Designing a nanobody against a DUF234 protein

The surface this nanobody covers is a stretch of exposed backbone, a largely hydrophobic patch beside it, and one side of a helix. It belongs to a DUF234 domain-containing protein from Cecembia lonarensis, and the sequence here may be just one domain of it.

The target: MKEIITRDFSTYSGRMLEDYFIQKVKTEKKYNLIGTYWEKNNQNEIDIVAVNELKKTVLFAEVKRQKKNISLEKLKYKSLHLQKQFEGYSFTFKAFGMEDM

The starting nanobody: QVQLQESGGGSVQAGGSLKLSCAASGRTGPFRRMGWFRQAPGQDREFVATILWGGSTNYADSVKGRFTISRDNAKNTGYLQMNSLKPEDTAVYYCAASDLDFLGGEVGWQYWGQGTQVTVSS

In silico complex, binder last:
């Protein structure tokens, strides 16, 4: 089992890693809306968007195998269009890597 | 430039039916979600229904069993079939769309139509 998974891990694990952290954020029970953001034909993909409508908070997160490859400044920039849709909310930006599993 | 255009509004008597359409332009792919909201005079805008690109739906309690949201991804068009209409359904109905895949919630809607009037008389 592990040997087959390890062979394909780099390609296959990108989606599985995102799913893992989405479930982990769900289990924290801090957010009532959790999902992803993806604009077709473009540049603004965000791996996790989690919202608490009562407390007016939003988590924006990126997921990569190596956490160091995530730029939180790029994530902040990518989220600017969405931030306009969450007027009055506070925003948190996080990077998730394999070391956070 | 993404634009949403509603159509199909009008006047009907209570118990009647209407089907609203929402055509999207300025974009080549389907939105991650489409939805309908409504606003009666003097009231806040109210969530009506959401549909994800994969077909999952969510409805406000006040319309469950009477309204059906659907979409045609090839035409980039959303629909709201409204049956058993009541005077309290009278409102301007707005189409909305987003590239967030939230099934619920009233936040994060990126694109809005201009609205279409639905009037239900006794």
């Amino acid at each position: 089992m592990k040997e087959i998974i390890t062979r394909d891990f780099s390609t296959y694990s990108g989606r599985m890693l995102e799913d893992y952290f989405i479930q982990k954020v769900k289990t924290e029970k801090k957010y009532n809306l959790i999902g992803t953001y993806w604009e077709k034909n473009n540049q603004n993909e965000i791996d996790i968007v989690a919202v608490n409508e009562l407390k007016k908070t939003v988590l924006f997160a990126e997921v990569k195998r190596q956490k160091k490859n995530i730029s939180l400044e790029k994530l902040k920039y990518k989220s600017l269009h969405l931030q306009k849709q969450f007027e009055g909310y506070s925003f948190t930006f996080k990077a998730f890597g394999m070391e956070d599993m | 430039q993404v634009q949403l255009q509603e159509s199909g509004g009008g006047s009907v008597q209570a118990g009647g039916s209407l089907k609203l359409s929402c055509a999207a332009s300025g974009r080549t792919g389907p939105f991650r979600r489409m939805g309908w909201f409504r606003q009666a005079p003097g009231q806040d805008r109210e969530f009506v229904a959401t549909i994800l690109w994969g077909g999952s739906t969510n409805y406000a309690d006040s319309v469950k069993g009477r309204f059906t949201i659907s979409r045609d991804n090839a035409k980039n068009t959303g629909y709201l079939q409204m049956n058993s209409l009541k005077p309290e359904d009278t409102a301007v109905y707005y189409c909305a769309a987003s590239d967030l895949d939230f099934l619920g919630g009233e936040v994060g809607w990126q694109y809005w139509g201009q609205g279409t009037q639905v009037t239900v008389s006794s």

Numbering runs sequentially along each chain, with no antibody scheme. Every structure and every change in binding described here is predicted rather than measured.

The nanobody's CDR3 loop lies along target residues L33 to E39 and reaches across V49, V51 and E53 to H81, L82, Q85 and F86, while CDR1 touches T36 and W38. Each candidate mutates the baseline, meaning the best design so far.

The first candidate, D101E, is computed to be strongly unfavorable. In CDR3, D101 rests against target G35 and hydrogen-bonds to both the backbone and side chain of T36. Glutamate keeps the charge but adds a carbon, probably overshooting these partners, and no reliable binding pose emerges.

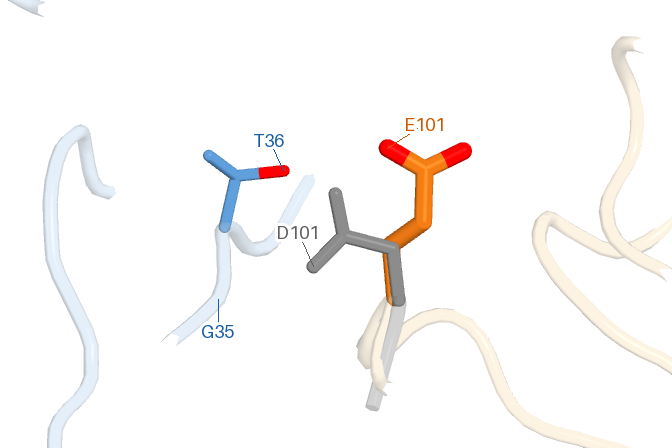
D101E beside target G35 and T36, with the old side chain in gray, the new one in orange and target residues in blue. Only one of the repeated predictions is pictured each time, with dashes for its possible hydrogen bonds; the description keeps to bonds found in a majority of the models.

With G105R, predicted affinity falls sharply. This CDR3 glycine only grazes target L33 and E53, yet arginine leaves the complex uncertain. The loop may need glycine's small size or backbone flexibility here.

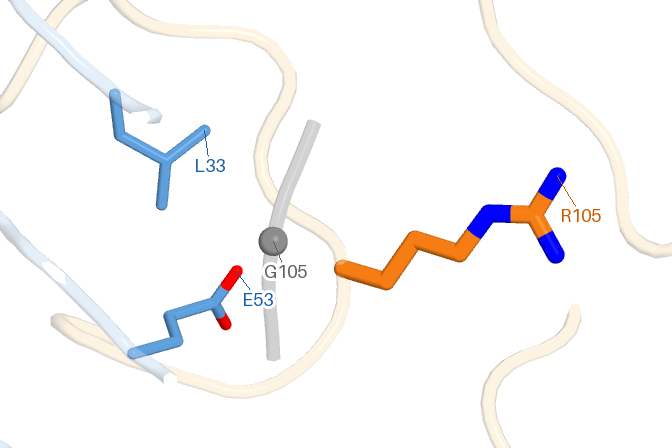
G105R with target L33 and E53.

E106R is predicted to be harmless, with no real gain either. Both residues hydrogen-bond to target E53 through their backbone, which may be why reversing the side chain's charge matters so little. The baseline keeps E106.

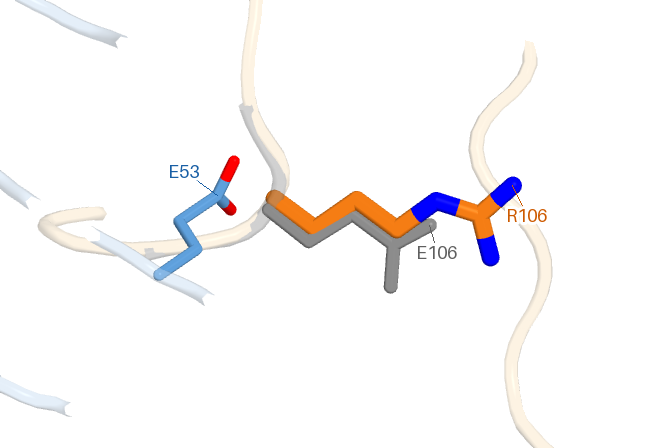
E106R with target E53.

The calculation heavily disfavors W109F. The tryptophan only brushes target Q85, so its contacts do not explain why the variant has no dependable pose. Its larger ring may support CDR3 itself.

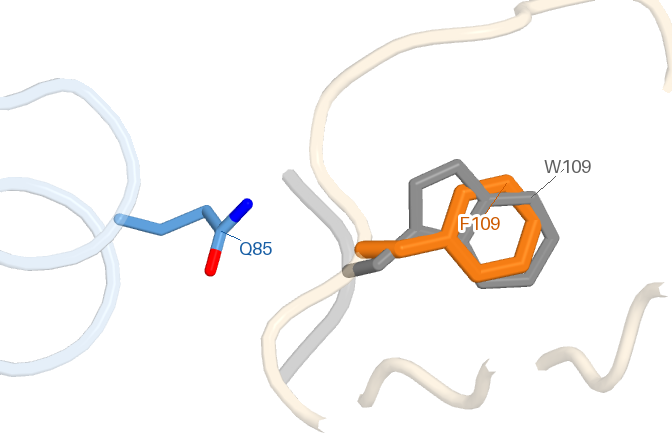
W109F with target Q85.

Q110E is computed to be favorable. Glutamate, near the end of CDR3, keeps glutamine's hydrogen bonds to target Y37 and H81 and its packing on L82 and Q85, and now packs against H81 too. A carboxylate plausibly accepts those hydrogen bonds better than an amide does. E110 joins the baseline.

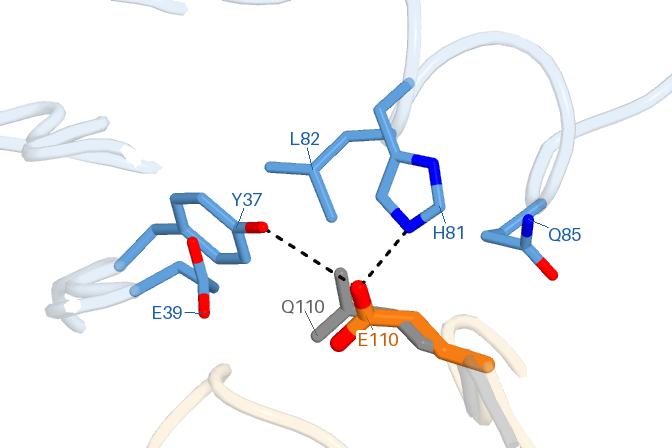
Q110E among target Y37, E39, H81, L82 and Q85.

G105N is less likely to bind, by the model. Asparagine makes no lasting contact where glycine skimmed target L33 and E53, and neighboring E106 loses its backbone hydrogen bond to E53. As with arginine, adding a side chain seems to disturb the loop.

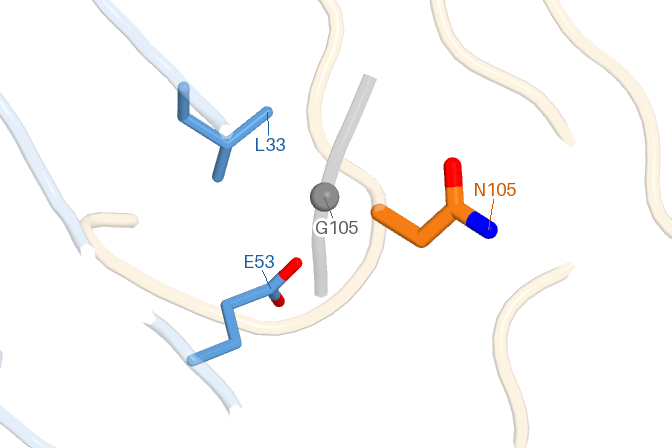
G105N with target L33 and E53.

For D101N, predicted affinity is about unchanged. Asparagine retains all the hydrogen bonds to target T36, though it packs less on G35. Given the glutamate result, length appears to matter more than charge here. The baseline keeps D101.

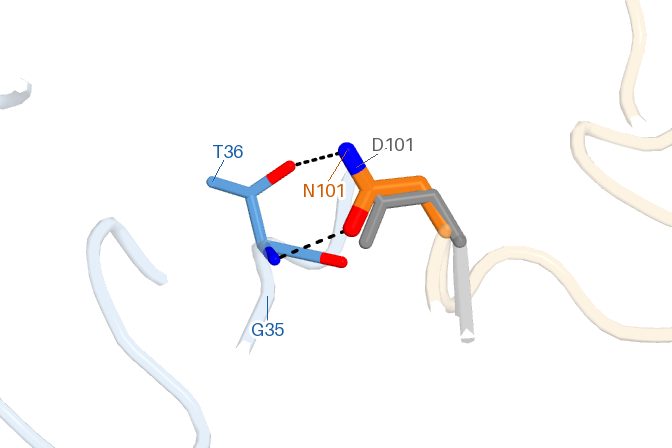
D101N with target G35 and T36.

L100R is predicted to be very harmful. This CDR3 leucine nestles among target Y37, V49, L82 and F86. Arginine would push a charge into that oily pocket, a likely reason the model cannot place the variant with confidence.

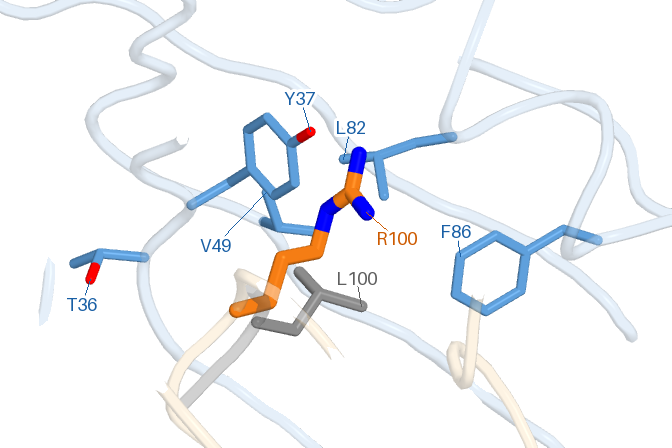
L100R laid onto the earlier design's pose, with target Y37, V49, L82 and F86.

Next comes R32Y, which the calculation strongly disfavors. From CDR1, R32 hydrogen-bonds to target T36 and lies against W38. Tyrosine's rigid ring probably cannot do both jobs as the long, flexible arginine does, and no convincing pose remains.

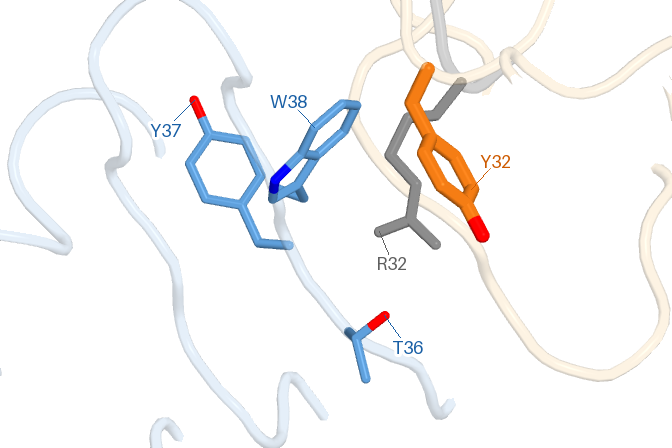
R32Y with target T36, Y37 and W38.

When D99N and D101N are made together, predicted affinity rises. D99 in CDR3 places a negative charge close to target E39. Asparagine removes that mismatch while keeping the backbone hydrogen bond to W38 and the packing on Y37 and E39. N101 preserves the bonds to T36, although some packing is lost, including residue 99's on W38 and E110's on Q85. Since D101N alone made little difference, relief of repulsion at 99 is the likelier explanation. Both mutations enter the baseline.

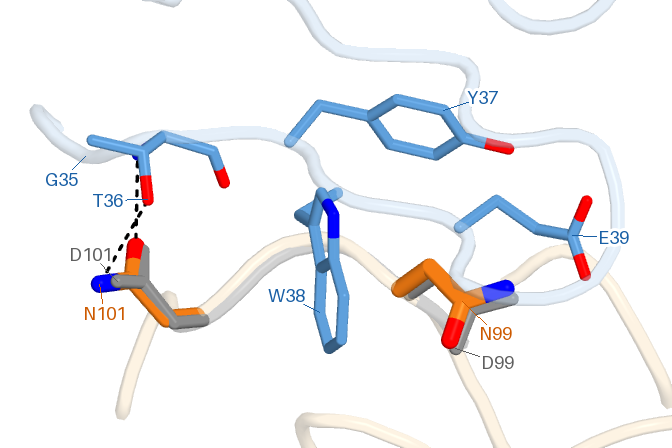
D99N and D101N along target G35 to E39.

W53L is favored by the calculation. Neither tryptophan nor leucine at this CDR2 position holds a steady contact with the target. Elsewhere, the nanobody's R27 gains a salt bridge to target E39, and N99 gains a hydrogen bond to the same residue. The smaller side chain may let nearby loops settle differently, though the contacts do not show how. L53 is carried forward.

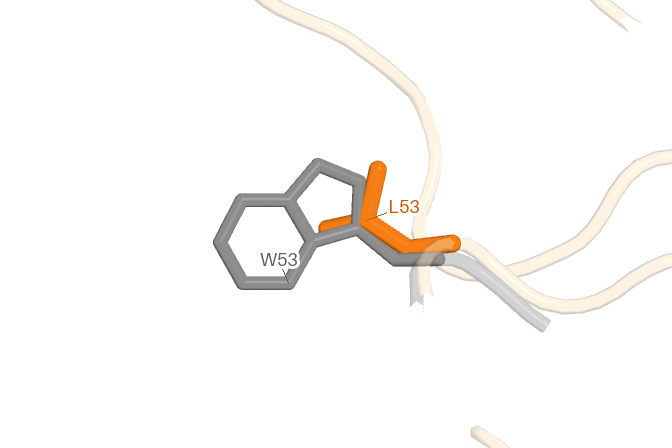
W53L, with no target residue close enough to be drawn.

L100F is computed to be unfavorable. Phenylalanine touches the same target residues as leucine: Y37, V49, L82 and F86. However, E110 loses its hydrogen bond to H81 and its packing on H81 and L82. New packing of E110 on Q85 and N101 on G35 apparently does not compensate. The ring seems to suit the pocket's chemistry but crowd its surroundings.

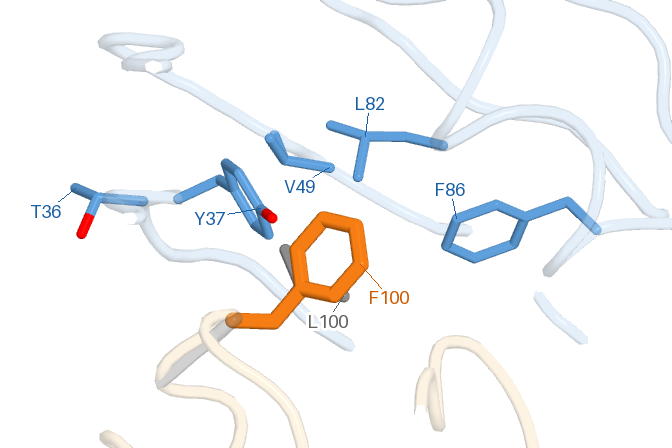
L100F among target Y37, V49, L82 and F86.

F102K makes the nanobody much less likely to bind, by the model. F102 in CDR3 covers a nonpolar patch formed by target L33, I34, G35, V49 and V51. Lysine offers a charged tip in place of a broad ring, presumably a poor match, and its pose is unresolved.

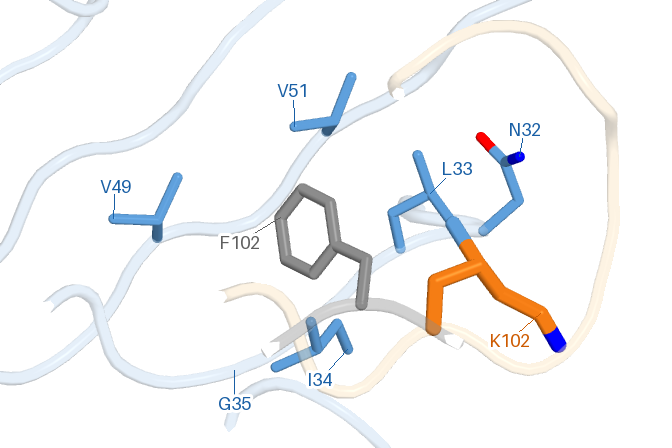
F102K with target L33, I34, G35, V49 and V51.

The pair F102L and E106D is predicted to be very harmful. Leucine still touches target L33 and I34 but no longer reaches G35, V49 or V51. D106 keeps the backbone bond to target E53 while bringing a like charge near it. Either effect could contribute, and this candidate cannot separate them.

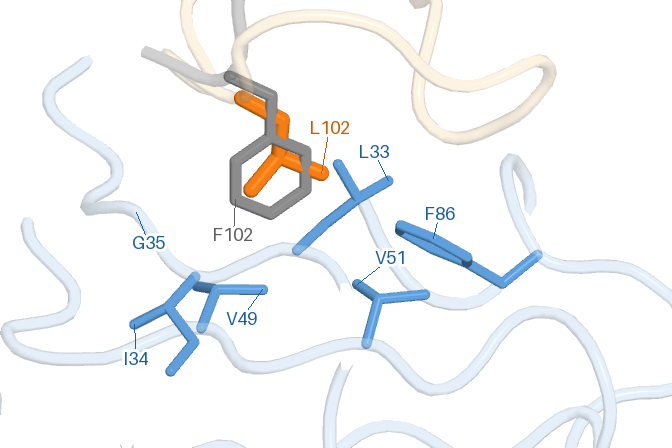
F102L with target L33, I34, G35, V49, V51 and F86.

Predicted affinity drops steeply with F102N. Small, polar asparagine is unlikely to cover the patch around target V49 and V51 as phenylalanine does, and the model finds no trustworthy pose. Like lysine, it suggests that polar groups are unwelcome here.

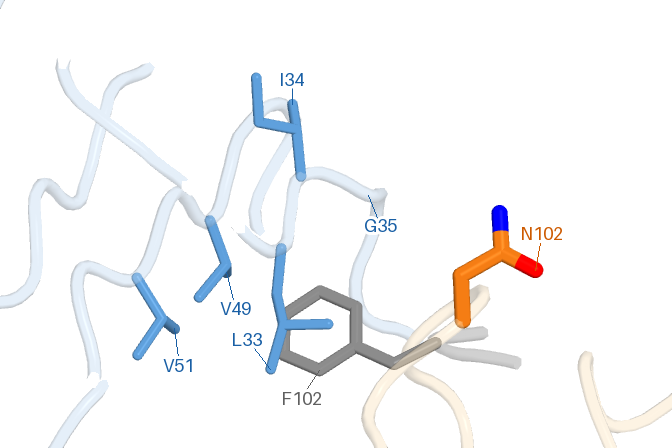
F102N with target L33, I34, G35, V49 and V51.

G108V is computed to be highly unfavorable. This CDR3 glycine sits just within reach of target Q85 and F86, and with valine the binding arrangement becomes uncertain. A branched side chain may collide with the target or restrict the loop's bend.

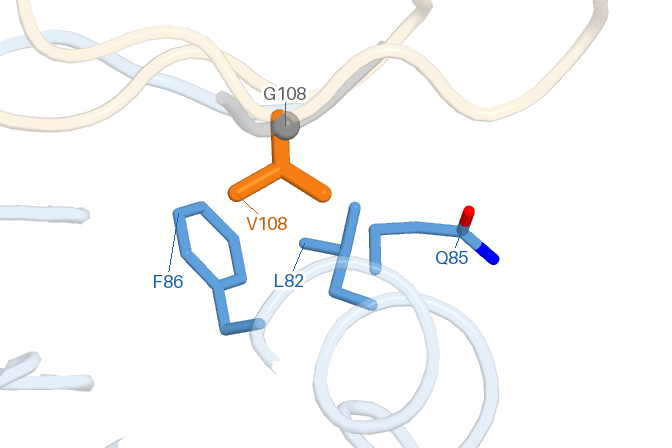
G108V laid onto the earlier design's pose, with target L82, Q85 and F86.

N101R is strongly disfavored by the calculation. Asparagine hydrogen-bonds closely with target T36, whereas arginine yields no credible pose. Longer side chains of both charges have now fared badly here, which points to a need for a short one.

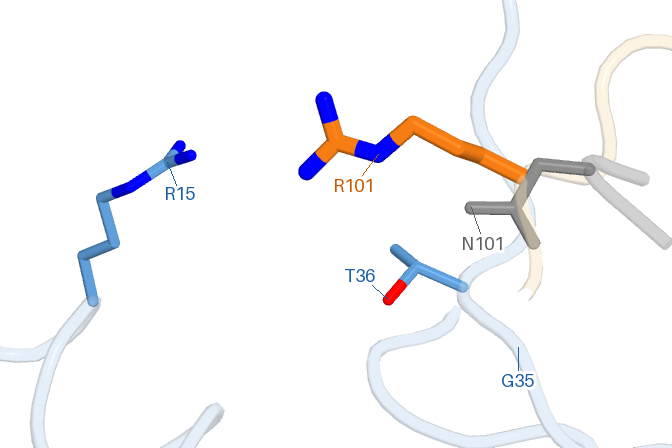
N101R with target R15, G35 and T36.

Combining T28I and F102I is computed to be very unfavorable. In CDR1, isoleucine gives up T28's hydrogen bonds to target N41 and only skims E39 and N41. I102 keeps L33, I34 and G35 but misses V49 and V51. G108 gains a backbone bond to target Q85, but R32 and N101 lose their bonds to the T36 backbone, and N99 loses its bond to E39. With damage so widespread, neither mutation can be singled out.

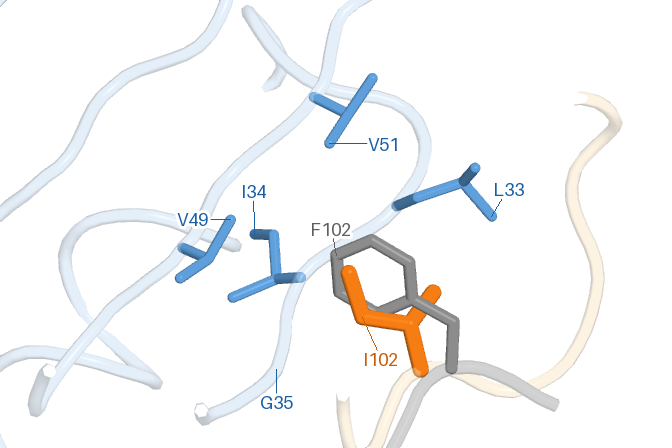
F102I with target L33, I34, G35, V49 and V51.

The best design overall carries W53L, D99N, D101N and Q110E. Its predicted binding is far better than the start's, and its modelled interface is confident.

The final nanobody: QVQLQESGGGSVQAGGSLKLSCAASGRTGPFRRMGWFRQAPGQDREFVATILLGGSTNYADSVKGRFTISRDNAKNTGYLQMNSLKPEDTAVYYCAASNLNFLGGEVGWEYWGQGTQVTVSS

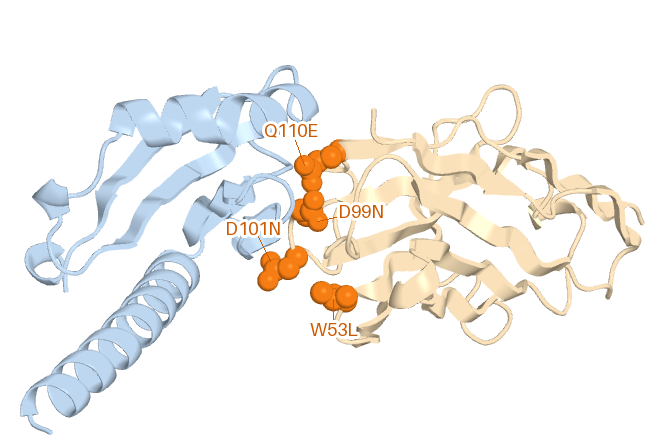
The final complex, with the target in pale blue, the nanobody in pale orange and the side chains that differ from the start as orange spheres.

The predictions favor a CDR3 that pairs with the target's backbone at T36 and W38 while filling the hydrophobic surface alongside. Nanobody position 100 does best with leucine, against target Y37, V49, L82 and F86, and position 102 with phenylalanine, spanning L33 to V51. Position 101 needs a short polar side chain, aspartate or asparagine, for target T36. Neutral asparagine appears to suit position 99, beside target E39, and glutamate suits position 110, facing Y37 and H81. In CDR1, R32 holds target T36 and W38, while R27 and T28 add polar contacts to E39 and N41. Away from the interface, leucine is preferred to tryptophan at nanobody position 53.

The calculations argue against charge or extra bulk at nanobody position 100, polar residues at 102, long side chains at 101, and an acid close to target E39. They also favor leaving the nanobody's R32, G105, G108 and W109 alone, even though the last three hardly touch the target.